Tuning a nanobody against Ribonuclease PH

A protein surface that mixes charged side chains, hydrophobic patches and exposed backbone poses an awkward chemical problem: a binder has to cover the greasy parts while compensating each polar group for the water it displaces. This site on Ribonuclease PH (RNase PH) from Alphaproteobacteria is such a surface, and the binder is a nanobody (VHH). Every structure here is a computed model of the two proteins together, and every outcome is a prediction rather than a measurement.

Target sequence: MSDKPDLVNLVNIFFQYAREGNFVELEAMMTDDIEIIESESLPFAGRYTGKKALQNLYTKIMPMLRISEVRQFNLMLGESSVCCEVELIPEGSDEVIELMEMYVFRGDKLCMIKPFYYNHDQVHAVAKANAS

Starting nanobody: EVQLVESGGGLVQPGGSLTLSCAASGFTSNIGLMAWYRQAPGKKRELVAGIFYSGVTFYADSVKGRFTISRDNAKNSVYLQMNSLRAEDTAVYYCAAASYLPDNSFIMKLYWGQGTLVTVSS

This is the structural model for those sequences.
């Protein structure tokens, strides 16, 4: 019998706690050294580290992009990771910001989240429009 | 049916204070995120402050130190304490709340109230 954790189930639980805004339970699913890595060419570029990384990123992105709808679908299982398709819809916009998010695990704990935005110029344009 | 009902808007002098309230009803699960947005004449709607179910908060730079967001999870209510009000704070203030629809894809969507007018004028 494999002792491997069910990574897709762990990501679904992560999404449930995120839906609930339950950072206590989200942090319990993470390693102490978790990293969230945003591409250098994004307006929220950076390496966000530690158990507060997720809330720090959210508090930066929410005012910048003004997201009114998030869609998460098509979970894809790797050996130690799960990838997910994500669509972000800014408030008052016809834009759909598309990305893939990779969730990497060490055992049953999340140790890295790496988003891959399809169109970085689009992200910059949304952020610039919301700043004015 | 999901409803968000704001109250507490009105006319106030510069330097004054107001408390906005918003009650949410019709949600079938915990509301993960509640927020206040505002829209001044001729401007896009902008985020003012948000609060997660856990109590974690975030603010627009323009209101930090002056506004405080809080929530009462038992009442599904969110509050905005606005202090040291300025003419630039004049806007329609909207309550927003996130609802998630679990299926083969998870969808988070903001629901909006009707808005309450805040006017800061001498």
């Amino acid at each position: 019998m494999s002792d491997k954790p069910d990574l897709v189930n762990l990501v679904n639980i992560f999404f449930q706690y995120a839906r609930e805004g339950n950072f206590v339970e989200l942090e319990a699913m993470m390693t102490d050294d978790i990293e969230i890595i945003e591409s250098e060419s994004l307006p929220f570029a950076g390496r966000y580290t530690g158990k507060k990384a997720l809330q720090n990123l959210y508090t930066k992105i929410m005012p910048m992009l003004r997201i009114s709808e998030v869609r998460q679908f098509n979970l894809m299982l790797g050996e130690s990771s799960v990838c997910c398709e994500v669509e972000l819809i800014p408030e008052g916009s016809d834009e759909v910001i598309e990305l893939m998010e990779m969730y990497v695990f060490r055992g049953d704990k999340l140790c890295m989240i790496k988003p891959f935005y399809y169109n970085h110029d689009q992200v910059h344009a949304v952020a610039k429009a919301n700043a004015s | 049916e999901v409803q968000l009902v704001e109250s507490g808007g009105g006319l106030v002098q510069p330097g004054g204070s107001l408390t906005l309230s918003c009650a949410a009803s019709g949600f079938t699960s915990n509301i993960g995120l509640m927020a206040w947005y505002r829209q001044a004449p001729g401007k896009k709607r902008e985020l003012v402050a948000g609060i997660f179910y856990s109590g974690v908060t975030f603010y627009a730079d323009s209101v930090k130190g002056r506004f405080t967001i809080s929530r009462d999870n038992a009442k599904n209510s969110v509050y905005l304490q606005m202090n040291s009000l300025r003419a630039e704070d004049t806007a329609v203030y909207y309550c927003a709340a996130a609802s998630y629809l679990p299926d083969n894809s998870f969808i988070m969507k903001l629901y909006w109230g009707q808005g309450t007018l805040v006017t800061v004028s001498s």

Residues are numbered sequentially along each chain, not by an antibody scheme. Each mutant is made from the best design so far and compared with it.

1. Problem: What happens when Leu110Ser puts a small polar side chain into the nanobody's CDR3 loop? Solution: The mutation is predicted to weaken binding, so leucine stays. Leu110 forms a backbone-to-backbone hydrogen bond with Ser68, in a target strand, and rests against that residue. The mutant cannot be placed reliably on the target. Serine has the same backbone groups, which suggests that leucine's bulk helps hold the pairing in place.

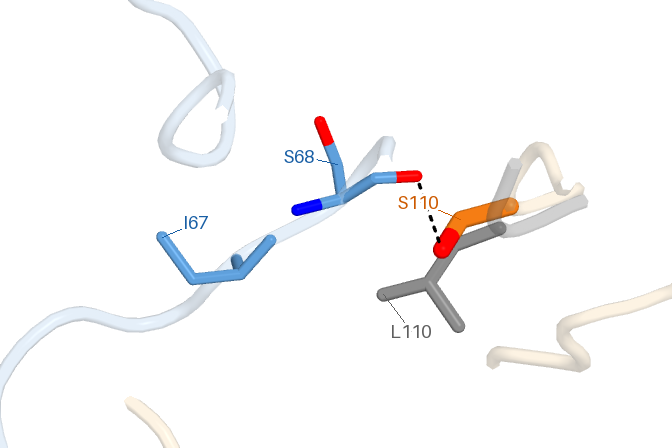
Leu110Ser near target Ile67 and Ser68, with the old side chain in gray, the new one in orange and target residues in blue. In every panel, a dashed line is a polar contact in that particular model; the text follows the consensus of the predictions, so the two can differ.

2. Problem: Does adding a negative charge to CDR1 with Ser29Glu matter? Solution: It is predicted to be neutral and is not kept. Neither serine nor glutamate makes a lasting contact with the target, so the charge apparently has no partner.

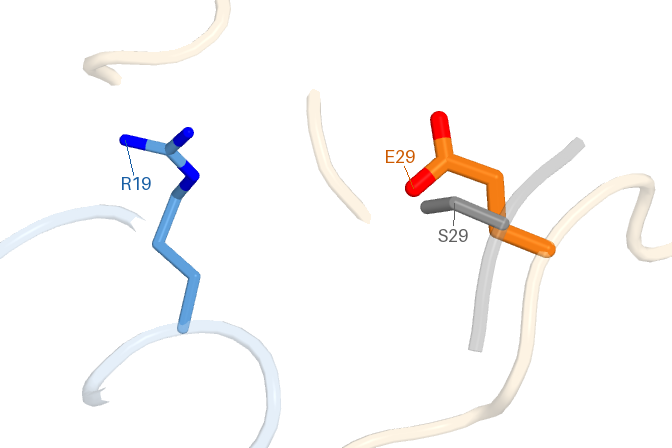
Ser29Glu, shown with target Arg19.

3. Problem: How does Phe52Leu in CDR2 fare together with Ser105Val and Met108His in CDR3? Solution: The combination is computed to be unfavorable and is dropped. Beforehand, binder Phe52 lies against target Phe23 and Tyr58, Met108 touches target Val70 and pairs with its backbone, and Ser105 has no stable contact. The mutant has no dependable binding geometry. Lost hydrophobic packing is a plausible cause, but no single mutation can be blamed.

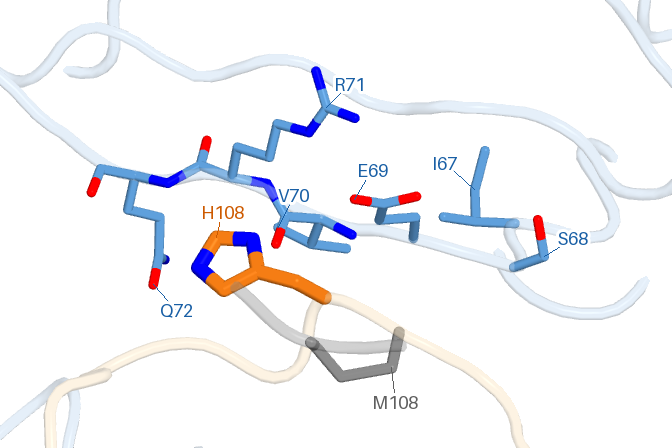
Met108His, laid onto the earlier design's pose, beside target residues Ile67 through Gln72.

4. Problem: What about Ser54Met in CDR2, combined with Ser105Val and Lys109Thr in CDR3? Solution: This set is predicted to destabilize the complex and is also left behind. Binder Ser54 hydrogen bonds to the backbone of Gly21, in a target loop, through both its own backbone and its hydroxyl, while Lys109 leans on target Glu69. Methionine has no hydroxyl and threonine lacks lysine's reach. Either could matter, but the mutant's placement is too uncertain to show which contacts survive.

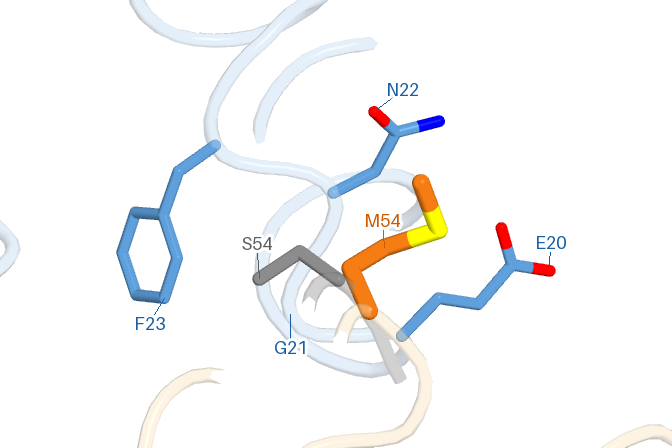
Ser54Met with target Glu20, Gly21, Asn22 and Phe23.

5. Problem: What does a lone mutation at that CDR2 position, Ser54Ile, do? Solution: It is predicted to be deleterious, and serine is retained. No convincing arrangement of the complex emerges. Isoleucine cannot reproduce the hydroxyl's hydrogen bond to target Gly21, and its branched side chain may also crowd the loop.

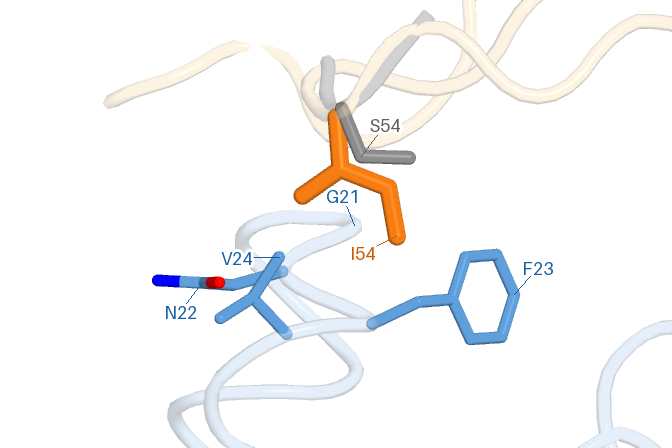
Ser54Ile, superimposed on the earlier design's pose, with target Gly21, Asn22, Phe23 and Val24.

6. Problem: How does CDR3 respond to an aromatic ring from Lys109Tyr? Solution: The swap is predicted to weaken binding, so the starting nanobody remains the best design so far. Lys109 lies against target Glu69, whereas the tyrosine mutant yields no trustworthy model of the interface. A flexible, positive side chain probably suits this acidic neighbor better, although the modeled contact is packing and not a salt bridge.

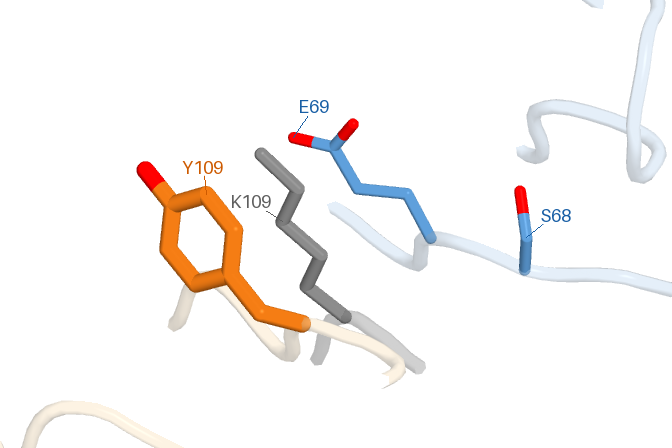
Lys109Tyr beside target Ser68 and Glu69.

7. Problem: What comes of lengthening a CDR3 side chain with Ala98Met? Solution: The mutation is predicted to strengthen binding and is carried forward. Alanine makes no persistent target contact, but methionine reaches target Ser68. Elsewhere, binder Phe106 gains packing against target Gln72. The longer side chain may fill spare room and help settle CDR3 along the target strand.

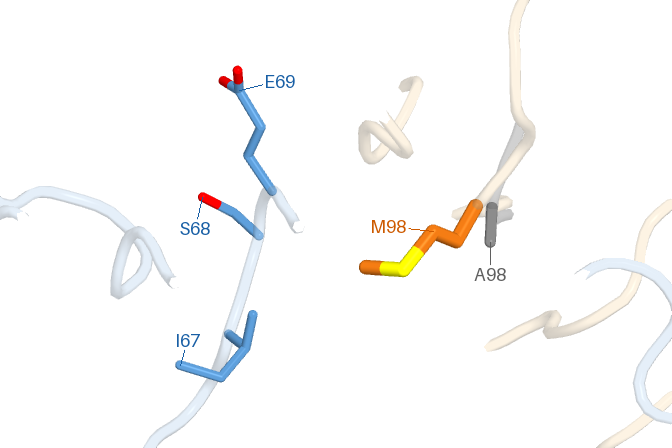
Ala98Met with target Ile67, Ser68 and Glu69.

8. Problem: What is the effect of trading a CDR3 ring for a small polar group in Phe106Thr? Solution: The result is computed to be about the same, and phenylalanine stays. Threonine gives up the packing against target Gln72 but keeps the hydrogen bond between the two backbones. That bond may count for more than the ring does.

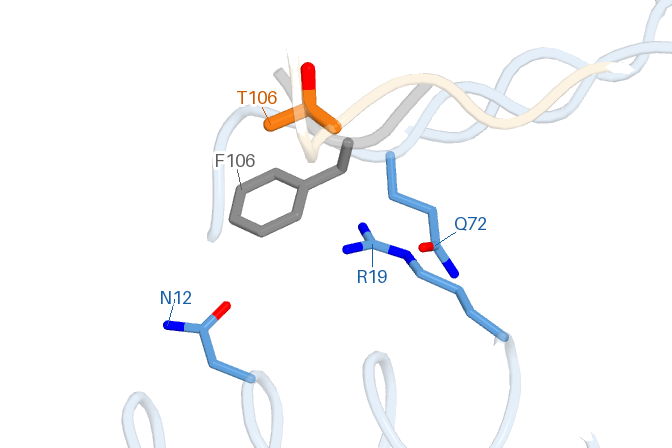
Phe106Thr with target Asn12, Arg19 and Gln72.

9. Problem: How does a positive charge in CDR3, from Ile107Lys, affect the complex? Solution: It is predicted to be neutral and is not adopted. Isoleucine sits against both Glu69 and Arg71 of the target. Lysine forms a salt bridge with Glu69 and still touches Arg71, which brings two positive charges close together. Binder Tyr100 also gains a hydrogen bond to target Arg19. The repulsion plausibly cancels these gains.

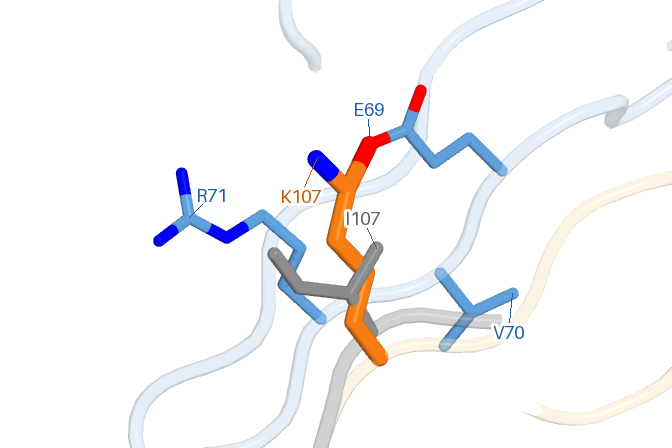
Ile107Lys alongside target Glu69, Val70 and Arg71.

10. Problem: And a negative charge in the same loop, from Tyr100Glu? Solution: This mutation is predicted to stabilize the complex by a large margin, and it joins Ala98Met in the best design so far. Tyrosine rests against Arg19, on a target helix, whereas glutamate forms a salt bridge with it. Binder framework residue Arg45 loses a backbone hydrogen bond to target Arg66, but the new charge pair appears to outweigh that easily. Unlike lysine at 107, this glutamate finds a partner with no like charge evident close by.

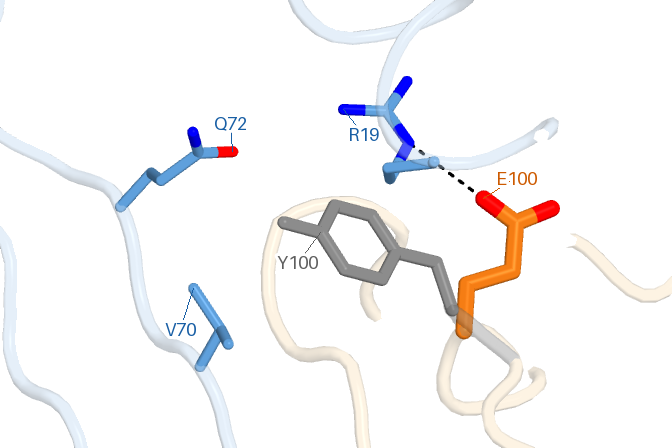
Tyr100Glu with target Arg19, Val70 and Gln72.

11. Problem: What follows from changing all three CDRs with Asn30Ile, Tyr59Phe and Phe106Met? Solution: Together they are computed to be favorable, and all three are carried forward. Binder positions 30 and 59 have no stable target contact beforehand. Now Ile30 meets target Glu20, and Phe59 just grazes target Pro63. Met106 keeps the backbone bond to target Gln72 and nestles against both that residue and target Phe15. The added packing probably helps, but the gain cannot be assigned to any one mutation.

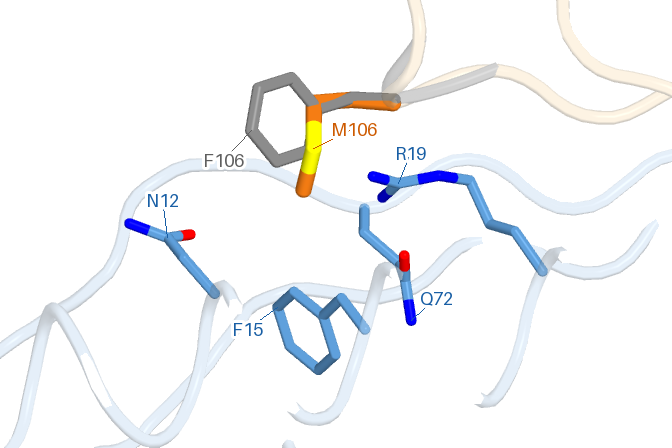
Phe106Met with target Asn12, Phe15, Arg19 and Gln72.

12. Problem: Does it matter if Met106His replaces that new methionine with a polar ring? Solution: Predicted binding is essentially unchanged, and methionine stays. Histidine loses the packing against target Phe15 and Gln72 while preserving the backbone hydrogen bond to Gln72, so the packing seems to contribute little.

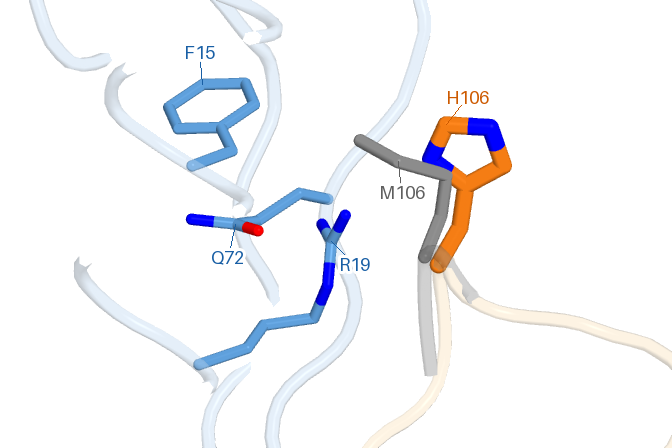
Met106His near target Phe15, Arg19 and Gln72.

13. Problem: What about a smaller side chain there, with Met106Thr? Solution: This too is predicted to be neutral and is not kept. The same packing disappears and the same backbone bond persists. Phenylalanine, methionine, histidine and threonine all make that bond, which likely explains the position's tolerance.

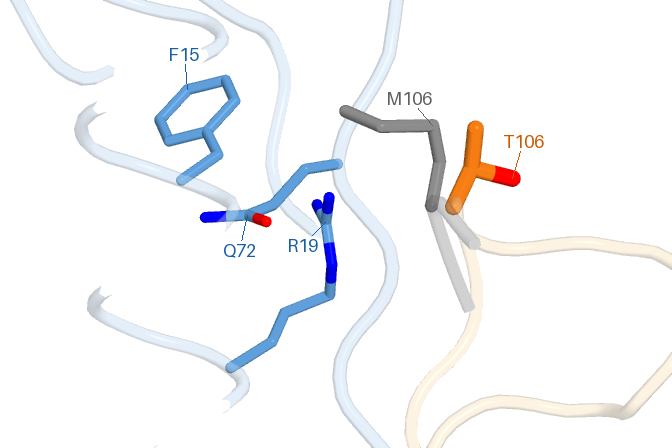
Met106Thr near target Phe15, Arg19 and Gln72.

14. Problem: How does Phe52Ile, an exchange of one hydrophobic residue for another in CDR2, turn out? Solution: It is computed to be unfavorable, so phenylalanine remains. Isoleucine still contacts target Phe23 and Tyr58 and even adds Gly21. However, binder Val56 loses its contact with target Phe23, and binder Leu47 loses its contact with target Arg66. The flat ring may seat this face of the nanobody in a way that a branched side chain cannot.

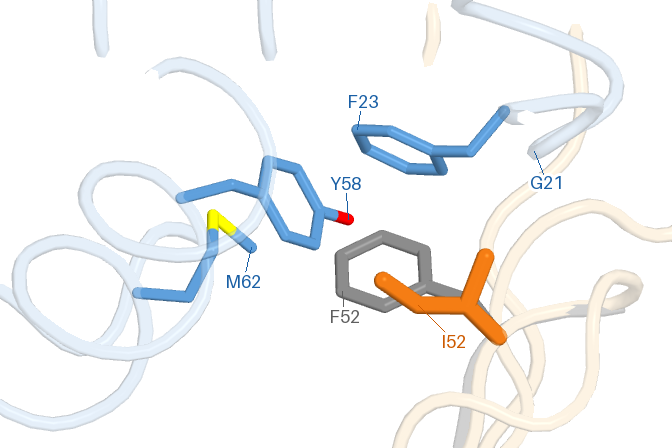
Phe52Ile among target Gly21, Phe23, Tyr58 and Met62.

15. Problem: What does the neighboring CDR2 mutation Tyr53Val do? Solution: It is predicted to be strongly deleterious and is discarded. Tyrosine only brushes target Glu20 and Gly21. Valine presses against Gly21, and binder Ser54 loses its backbone-to-backbone hydrogen bond with that glycine. Valine branches close to the main chain and may shift the loop, which would explain how a residue with so little direct contact matters so much.

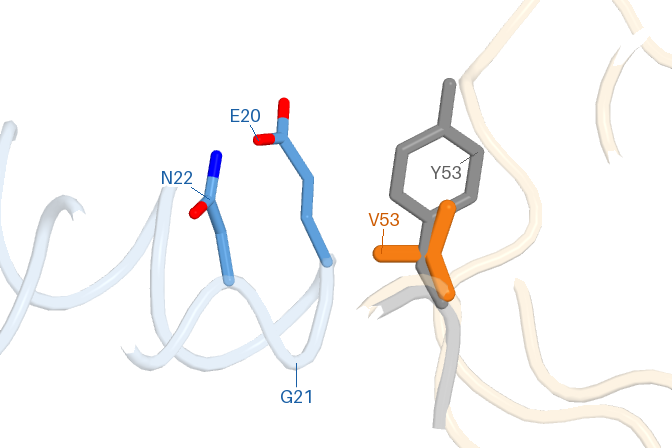
Tyr53Val with target Glu20, Gly21 and Asn22.

The best design overall is mutant 11, which carries Asn30Ile, Tyr59Phe, Ala98Met, Tyr100Glu and Phe106Met. It is computed to be far more favorable than the starting nanobody, and its interface is modeled with confidence.

Final sequence: EVQLVESGGGLVQPGGSLTLSCAASGFTSIIGLMAWYRQAPGKKRELVAGIFYSGVTFFADSVKGRFTISRDNAKNSVYLQMNSLRAEDTAVYYCAAMSELPDNSMIMKLYWGQGTLVTVSS

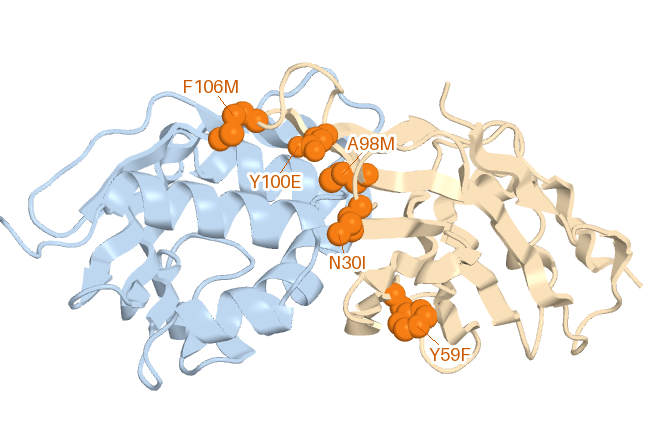
The whole final complex, with the target in pale blue, the binder in pale orange and side chains that differ from the start as orange spheres.

What does this target want from a binder? The predictions favor a CDR3 that pairs its backbone with the target strand, with binder positions 106, 108 and 110 bonding to target Gln72, Val70 and Ser68. Position 106 accepts varied side chains, while leucine is preferred to serine at 110 and lysine to tyrosine at 109. A long hydrophobic side chain at 98 reaches target Ser68, and the largest predicted gain comes from glutamate at 100, opposite target Arg19. Ile30, Phe59 and Met106 in the binder are supported only as a group.

In CDR2, the predictions favor an aromatic ring at 52 against target Phe23 and Tyr58, tyrosine at 53, and a small hydrogen-bonding serine at 54 beside target Gly21. Binder Leu47, Val56 and Phe58 cover the target helices, and framework Arg45 and Trp112 engage target Glu91, though no mutant tests these positions. The models argue against branched aliphatic replacements at 52 through 54, and they show no benefit from a charge that has no partner, as at 29, or that sits beside a like charge, as at 107.